# Tuning an antibody Fv against a Hyphomicrobiales toxin

The target was a toxin from Hyphomicrobiales, possibly a single domain of the full protein. Its site spanned the N-terminal strand, the helix that follows, and neighboring helical surface.

Target sequence: MALRLTRQAEQDLDDIYVDSAGQFGLRQAAHYGDSLDACLNLLATHPFMARERTELTGSVRVHAHGSHLVVYEIERGDVVVLRVLHQRCDWEGMI

Starting Fv: VH: QVQLKQSGPGLVQPSQSLSITCTVSGFTRTGPSAHWVRQSPGKGLEWLGVIWSDGDTDYNTPFTSRLSINKDNSKSQVFFKMNSLQSNDTAIYYCARGKGFSAKALAYWGQGTLVTVSA VL: DILLTQSPVILSVSPGERVSFSCRASQSILVRLHWYQQRTNGSPRLLIKYAAILASGIPSRFSGSGSGTDFTLSINSVESEDIADYYCQQHNGTSATFGAGTKLELK

Modelled complex:
Amino acid sequence: MALRLTRQAEQDLDDIYVDSAGQFGLRQAAHYGDSLDACLNLLATHPFMARERTELTGSVRVHAHGSHLVVYEIERGDVVVLRVLHQRCDWEGMI
Amino acid sequence: QVQLKQSGPGLVQPSQSLSITCTVSGFTRTGPSAHWVRQSPGKGLEWLGVIWSDGDTDYNTPFTSRLSINKDNSKSQVFFKMNSLQSNDTAIYYCARGKGFSAKALAYWGQGTLVTVSA
Amino acid sequence: DILLTQSPVILSVSPGERVSFSCRASQSILVRLHWYQQRTNGSPRLLIKYAAILASGIPSRFSGSGSGTDFTLSINSVESEDIADYYCQQHNGTSATFGAGTKLELK
């Protein structure tokens, strides 16, 4: 299965690096970024590890990693990451 | 391990179009995405545009009317086309991409394609 | 448009000296600033991402600092292989620009 990120998901990841650097310093931001990259690769190999959320728009899947939620769908065998959002924001309104 | 290989013509006549293909090889789980950057003695490094892994594009403002970037995910290829070349478009053209899912720090670069637009 | 101004244009140093490269942005880019090395006849090589994070495979003599508008790349002991041009690059959501570069040469 291939992994694809939407333009917005790529922007979400960039913002996470920058916000983490501001709050915790660049060393911690780099470590968190590496762990998040590893999480995305894990989802590509185990796309069904998060249940389908039929109660949400588009029947997306949501996987928690650290302080963030990876919102994705499976499209024709590919994992499509739609958003990577902070778990304490109003993330359901943003998908 | 990841490599970007560029192909395309080196000599172009004025007002003609430039086409360069960037082929991504090595292990990658994402579909091909690429930034395009050129380098000339007069203007140094100039970012031209990007195609994202979802197929959306963004072009640098001066090039929006004559630049087209496309891709073929099944072949891991990105296609750069620029129309209406003039002598000041003579440059080395690069494709480049990020490492992992951070797409904006350009960790991988093609070998460059020298494009000469005859005067 | 965000402009990047690199200074000086040329740095001339002896091997073993510490050297610093300056990049200034026309408005705040937080830490969205990357540094590249380009040797003669080579493609650019990523050195530093997000102002201060060392890219994979880059020697520890390279370091970066700064945020907002003022950024510095440093080499704490210059080696002959470091002779190259150095560029900063910013990204602002959808677009990117590069500085004009600083040439590092040996005396």

Every structure and binding change described here was computed, and none was measured. Antibody residues carry HC (heavy chain) or LC (light chain), while unprefixed residues belong to the target. Numbering runs sequentially along each chain and follows no antibody scheme.

A script chose the mutations. Each mutant was built on and compared with the best design so far, called the working design.

## 1. HC F101G and LC Y50R

HC Phe101, in CDR-H3, packed against Leu3, Leu5, Asp37, Leu40 and Asn41. LC Tyr50, in CDR-L2, hydrogen-bonded to Asp14 and lay against Tyr17 and Val18.

Predicted binding was far weaker with the pair, and no reliable pose emerged. Losing aromatic packing on both chains was a plausible cause, but the damage could not be divided between the mutations.

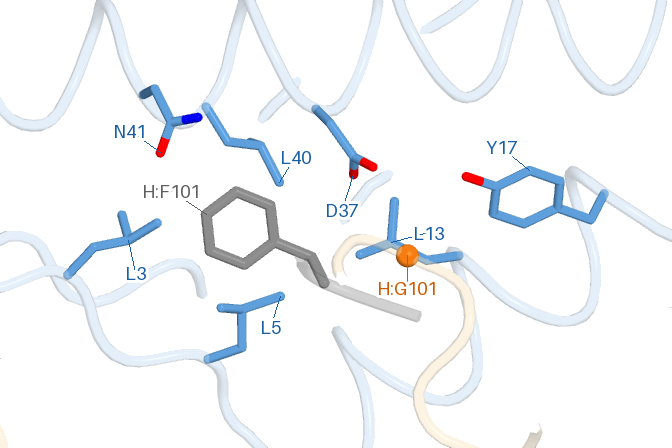
HC F101G laid onto the earlier pose near Leu3, Leu5, Asp37, Leu40 and Asn41, with the old side chain gray, the new residue orange and target residues blue. Each close-up shows one of several predicted models, with close polar atoms joined by dashes; the description keeps to bonds found in a majority of the models.

## 2. HC D56E

HC Asp56, in CDR-H2, formed a salt bridge with Arg7. Lengthening it to glutamate left predicted binding essentially unchanged.

The salt bridge survived, probably because the flexible arginine could meet a carboxylate at either distance. Elsewhere, LC Ile53 gained contact with Tyr17 and HC Phe101 lost touch with Leu3. The mutation was not kept.

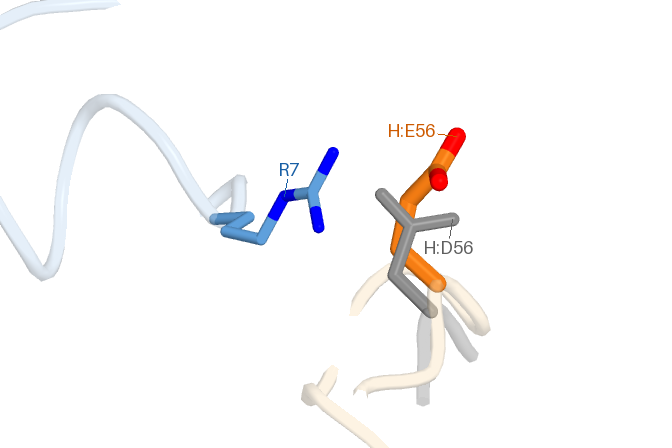
HC D56E beside Arg7.

## 3. LC R32K

LC Arg32, in CDR-L1, made salt bridges with Asp14 and Asp15 and packed on Val18. Lysine was predicted to impair binding severely.

The complex could not be modelled with confidence, even though the positive charge remained. Arginine's longer reach and broad guanidinium group may have bridged the adjacent aspartates in a way that lysine's amine could not.

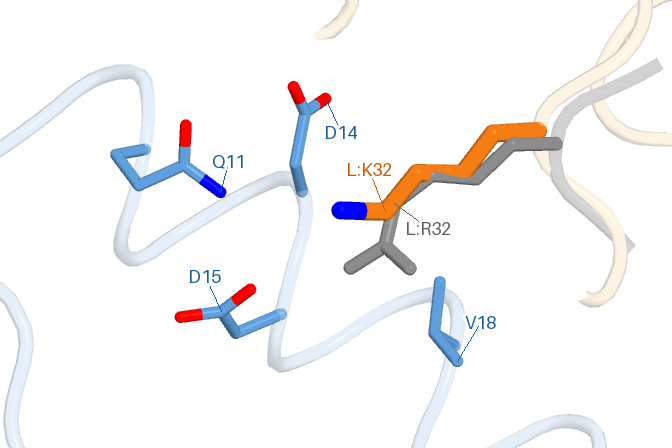
LC R32K with Gln11, Asp14, Asp15 and Val18.

## 4. HC T57I

HC Thr57, in CDR-H2, hydrogen-bonded to Arg7 through its backbone. With isoleucine there, predicted binding was about the same.

HC Ile57 made no consistent target contact. The lost bond seemed dispensable, perhaps because HC Asp56 and HC Asp58 also held Arg7. The working design kept its threonine.

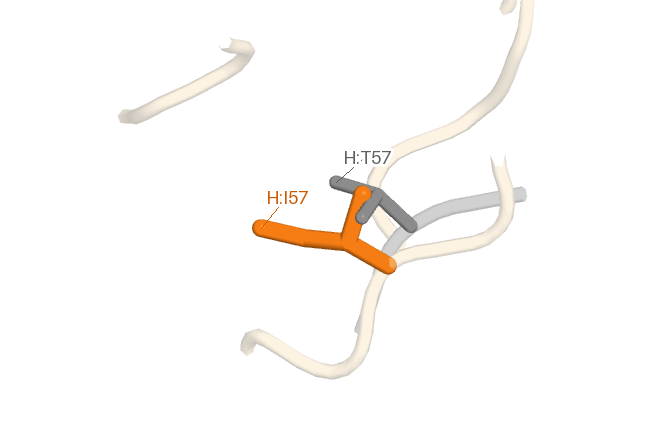
HC T57I, with no target residue close enough to be drawn.

## 5. HC S53Q and LC R32H

HC Ser53, in CDR-H2, hydrogen-bonded to the backbone of Leu5, while LC Arg32 engaged Asp14, Asp15 and Val18. Replacing both made predicted binding much weaker.

There was no trustworthy pose to inspect. Histidine is shorter than arginine and mostly neutral, so it could have explained the loss alone, given the lysine result. The glutamine's effect remained unknown.

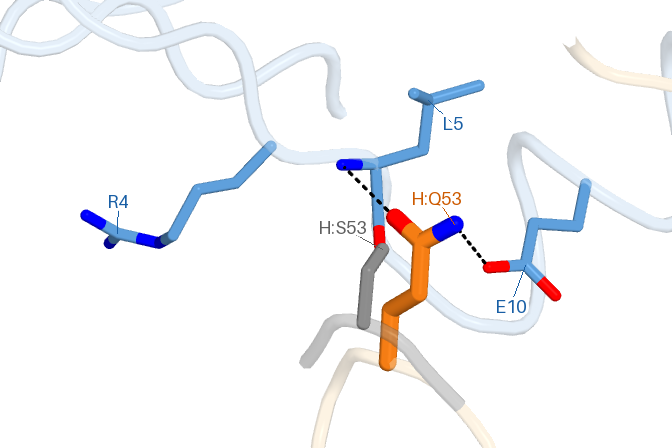
HC S53Q near Arg4, Leu5 and Glu10.

## 6. HC F101I

This mutant put a branched aliphatic side chain in place of the ring that touched Leu3, Leu5, Asp37, Leu40 and Asn41. The prediction showed no appreciable change in binding.

HC Ile101 packed on Leu13, Tyr17, Gly33 and Asp37, and its backbone hydrogen-bonded to Asp37. LC Ile53 also reached Tyr17. The patch apparently accepted more than one hydrophobic shape, but phenylalanine stayed in the working design.

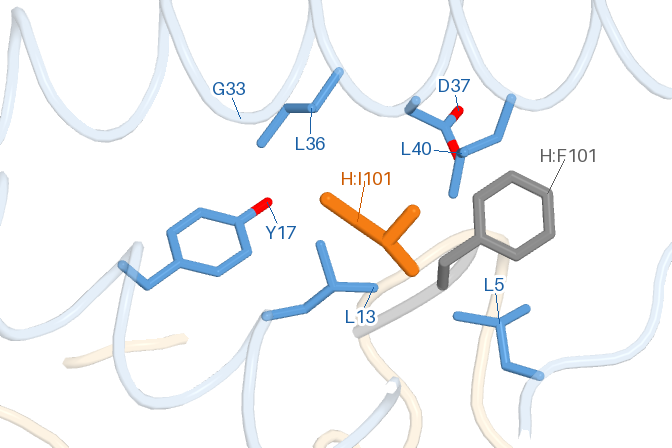
HC F101I among Leu13, Tyr17, Gly33 and Asp37.

## 7. LC R32I

Here isoleucine replaced the arginine that paired with Asp14 and Asp15 and rested on Val18. Predicted binding fell sharply, leaving no dependable pose.

Isoleucine might suit Val18, but it offers the aspartates neither charge nor side-chain hydrogen bonds. Covering carboxylates without a polar partner was probably costly.

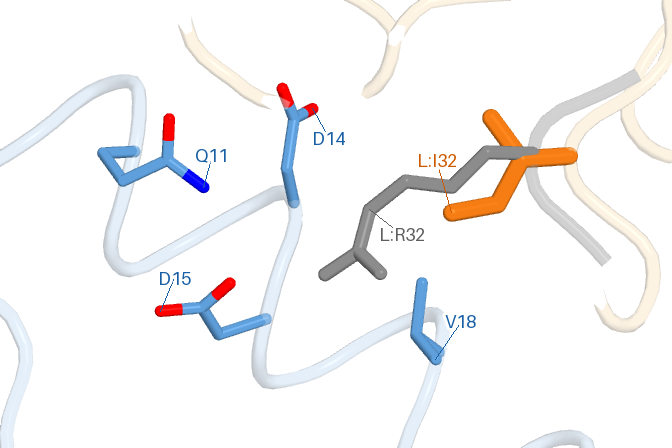
LC R32I near Asp14, Asp15 and Val18.

## 8. LC R32F

Phenylalanine was tried at the same position, facing Asp14, Asp15 and Val18. It was predicted to impair binding heavily, and the Fv could not be placed reliably.

A large, flat side chain was apparently not enough. Taken together, the substitutions suggested a need for arginine's particular combination of charge, reach and hydrogen bonding.

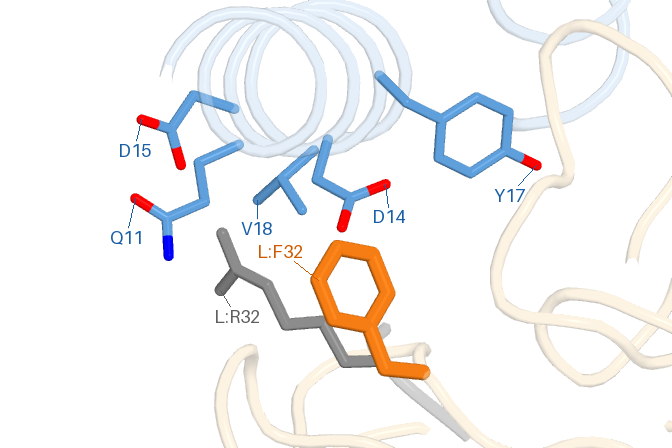
LC R32F with Asp14, Asp15, Tyr17 and Val18.

## 9. HC F101N

Polar asparagine replaced the phenylalanine lying against Leu3, Leu5, Asp37, Leu40 and Asn41. Predicted binding was weaker.

HC Asn101 touched Leu13, Tyr17 and Asp37 and hydrogen-bonded to the Gly33 backbone. HC Arg29 traded its backbone bond with Leu3 for packing, and LC Ile53 contacted Tyr17. Since isoleucine was tolerated in much the same spot, the likely problem was burying an amide in largely nonpolar surroundings.

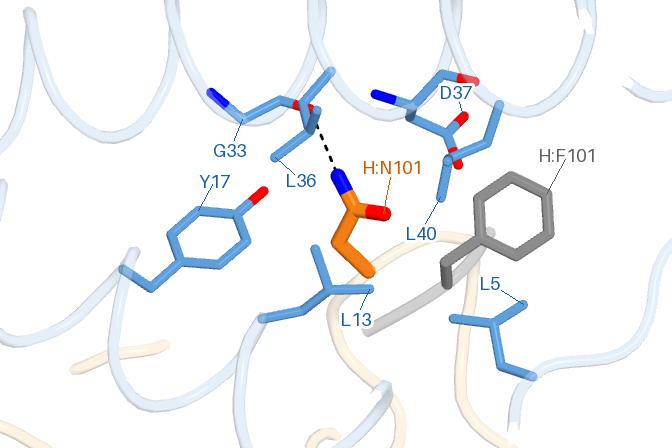
HC F101N near Leu13, Tyr17, Gly33 and Asp37.

## 10. LC I53L

LC Ile53, in CDR-L2, packed on Leu26 and Ala30. Its isomer leucine was predicted to improve binding, and this mutant became the working design.

LC Leu53 retained only the Ala30 contact, so local packing did not explain the gain. Elsewhere, LC His91 hydrogen-bonded to Asp14, HC Ser53 packed on Arg4, and LC Thr94 touched Arg7. Moving the side chain's branch point may have let the whole Fv settle differently.

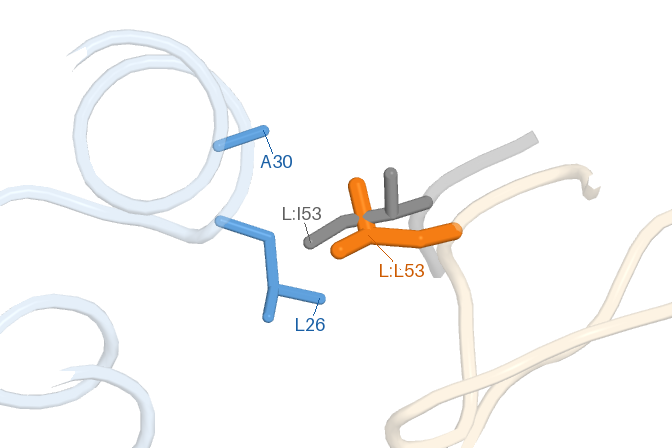
LC I53L beside Leu26 and Ala30.

## 11. HC G31A and HC K104R

In the working design, HC Gly31 in CDR-H1 made a backbone-to-backbone hydrogen bond with Leu3. HC Lys104, in CDR-H3, only grazed Gln11. Predicted binding was stronger with both mutations, and both were carried forward.

HC Ala31 kept the backbone bond and added packing on Arg4. HC Arg104 formed salt bridges with Glu10 and Asp14 and hydrogen-bonded to Gln11. The HC Phe101 backbone gained a bond to Asp37, while the recent HC Ser53–Arg4 and LC Thr94–Arg7 contacts disappeared.

A guanidinium group seemed well suited to acids one helical turn apart, although neither mutation was tested alone.

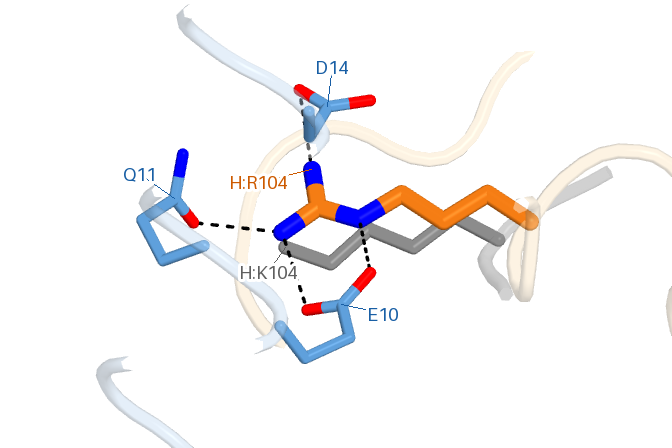
HC K104R with Glu10, Gln11 and Asp14.

## 12. HC T30L and HC D54K

HC Thr30, in CDR-H1, just brushed Leu3. HC Asp54, in CDR-H2, packed on Leu5 and Thr6 and hydrogen-bonded to the backbones of Leu5 and Arg7. Together, the mutations made little difference to predicted binding.

HC Leu30 packed on Leu3 and Leu5. HC Lys54 still touched Thr6 and formed salt bridges with Glu73 and Glu75, but the bonds to the target backbone were gone. Gains and losses may have cancelled, and neither mutation was retained.

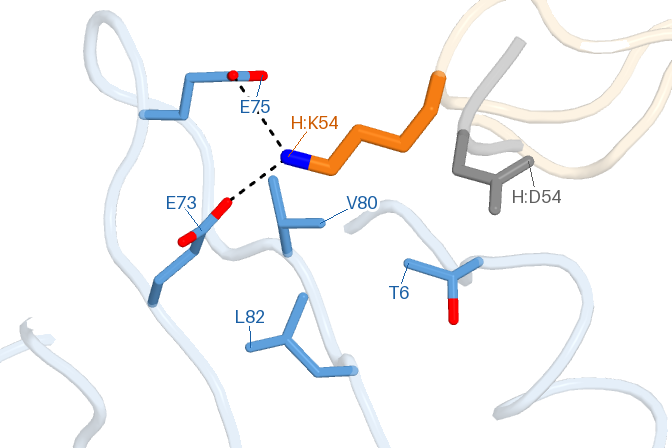
HC D54K near Thr6, Glu73 and Glu75, with the old binder laid onto the new pose.

## 13. HC A103V

HC Ala103, in CDR-H3, packed against Glu10. Valine made predicted binding far weaker.

HC Val103 still touched Glu10, so the contacts did not explain the drop. Its branched bulk may have crowded the glutamate or strained the loop next to HC Arg104.

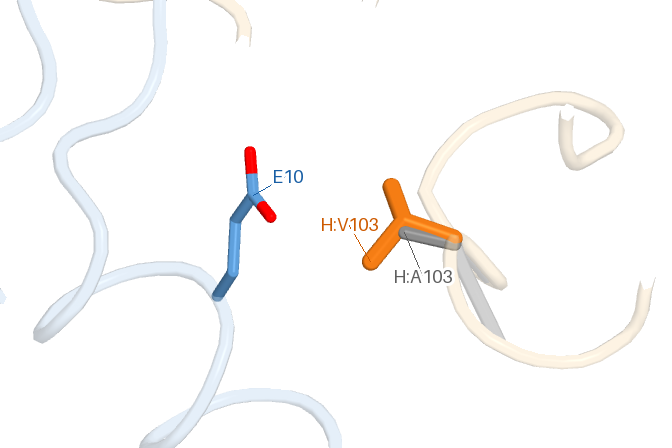
HC A103V against Glu10.

## 14. HC A31G and LC Y50L

HC Ala31 bonded to the Leu3 backbone and touched Arg4. LC Tyr50 hydrogen-bonded to Asp14 and packed on Asp14, Tyr17 and Val18. This combination was predicted to impair binding greatly and gave no credible pose.

Earlier designs had docked with HC Gly31, making loss of the tyrosine's ring and hydroxyl the likelier cause. However, neither mutant at LC Tyr50 isolated its effect.

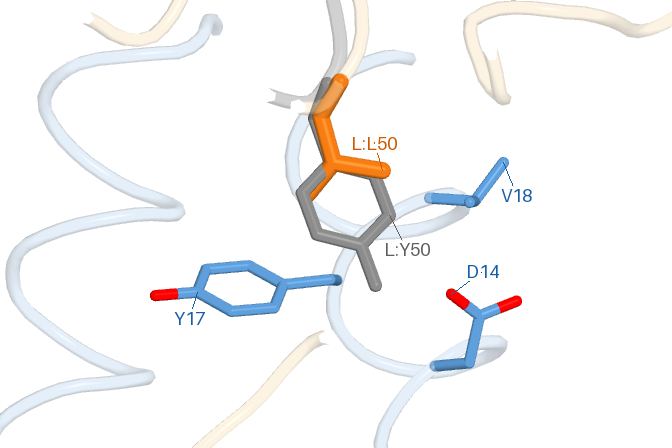
LC Y50L near Asp14, Tyr17 and Val18.

## 15. HC G100V and HC R104E

HC Gly100, in CDR-H3, made only marginal contact with Asp37. HC Arg104 engaged Glu10, Gln11 and Asp14. The double mutant had weaker predicted binding.

HC Val100 packed on Leu5, while HC Glu104 sat close to the like charges of Glu10 and Asp14. HC Ser33 gained hydrogen bonds to Glu10, and HC Phe101 left Asp37 and touched Leu36. Replacing salt bridges with repulsion probably hurt, though the valine could not be judged separately.

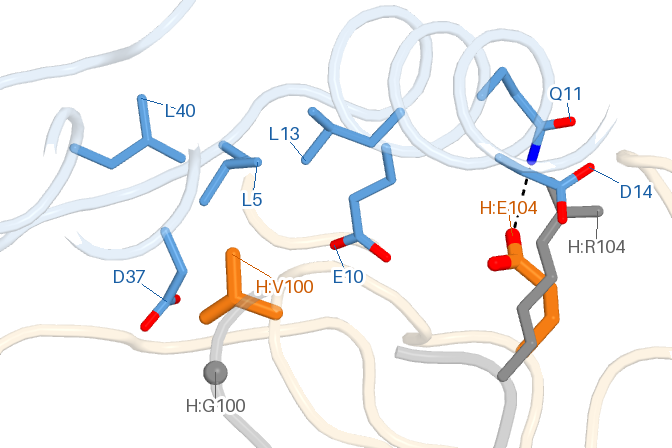
HC G100V and HC R104E among Leu5, Glu10, Gln11, Asp14 and Asp37.

## The resulting design

The best design overall was mutant 11, carrying LC I53L, HC G31A and HC K104R. Its predicted binding was far stronger than that of the starting Fv, with moderate confidence in the modelled interface.

Final Fv: VH: QVQLKQSGPGLVQPSQSLSITCTVSGFTRTAPSAHWVRQSPGKGLEWLGVIWSDGDTDYNTPFTSRLSINKDNSKSQVFFKMNSLQSNDTAIYYCARGKGFSARALAYWGQGTLVTVSA VL: DILLTQSPVILSVSPGERVSFSCRASQSILVRLHWYQQRTNGSPRLLIKYAALLASGIPSRFSGSGSGTDFTLSINSVESEDIADYYCQQHNGTSATFGAGTKLELK

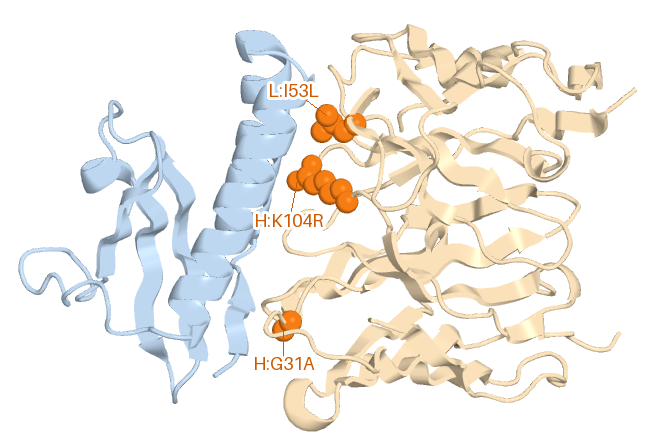
The whole final complex, with the target pale blue, the binder pale orange and side chains that differ from the start as orange spheres.

## What this target wants from a binder

The predictions favored matching the charges along the target's first helix. The clearest requirement was LC Arg32 against Asp14 and Asp15, where even lysine fell short. HC Arg104 appeared to suit Glu10 and Asp14, while Arg7 was met by acids at HC 56 and HC 58, with aspartate or glutamate acceptable at the former.

Around that charged core, the models favored phenylalanine or isoleucine at HC 101, leucine at LC 53 and a small alanine at HC 103. Less directly, they supported keeping LC Tyr50 against Asp14, Tyr17 and Val18. In the best design, HC Arg29, HC Ala31, HC Ser53 and HC Asp54 also hydrogen-bonded to the backbone of the N-terminal strand.

The predictions argued against replacing LC Arg32, putting a polar residue at HC 101 or adding branched bulk at HC 103. On the evidence of double mutants only, they also discouraged removing LC Tyr50 or placing an acid at HC 104.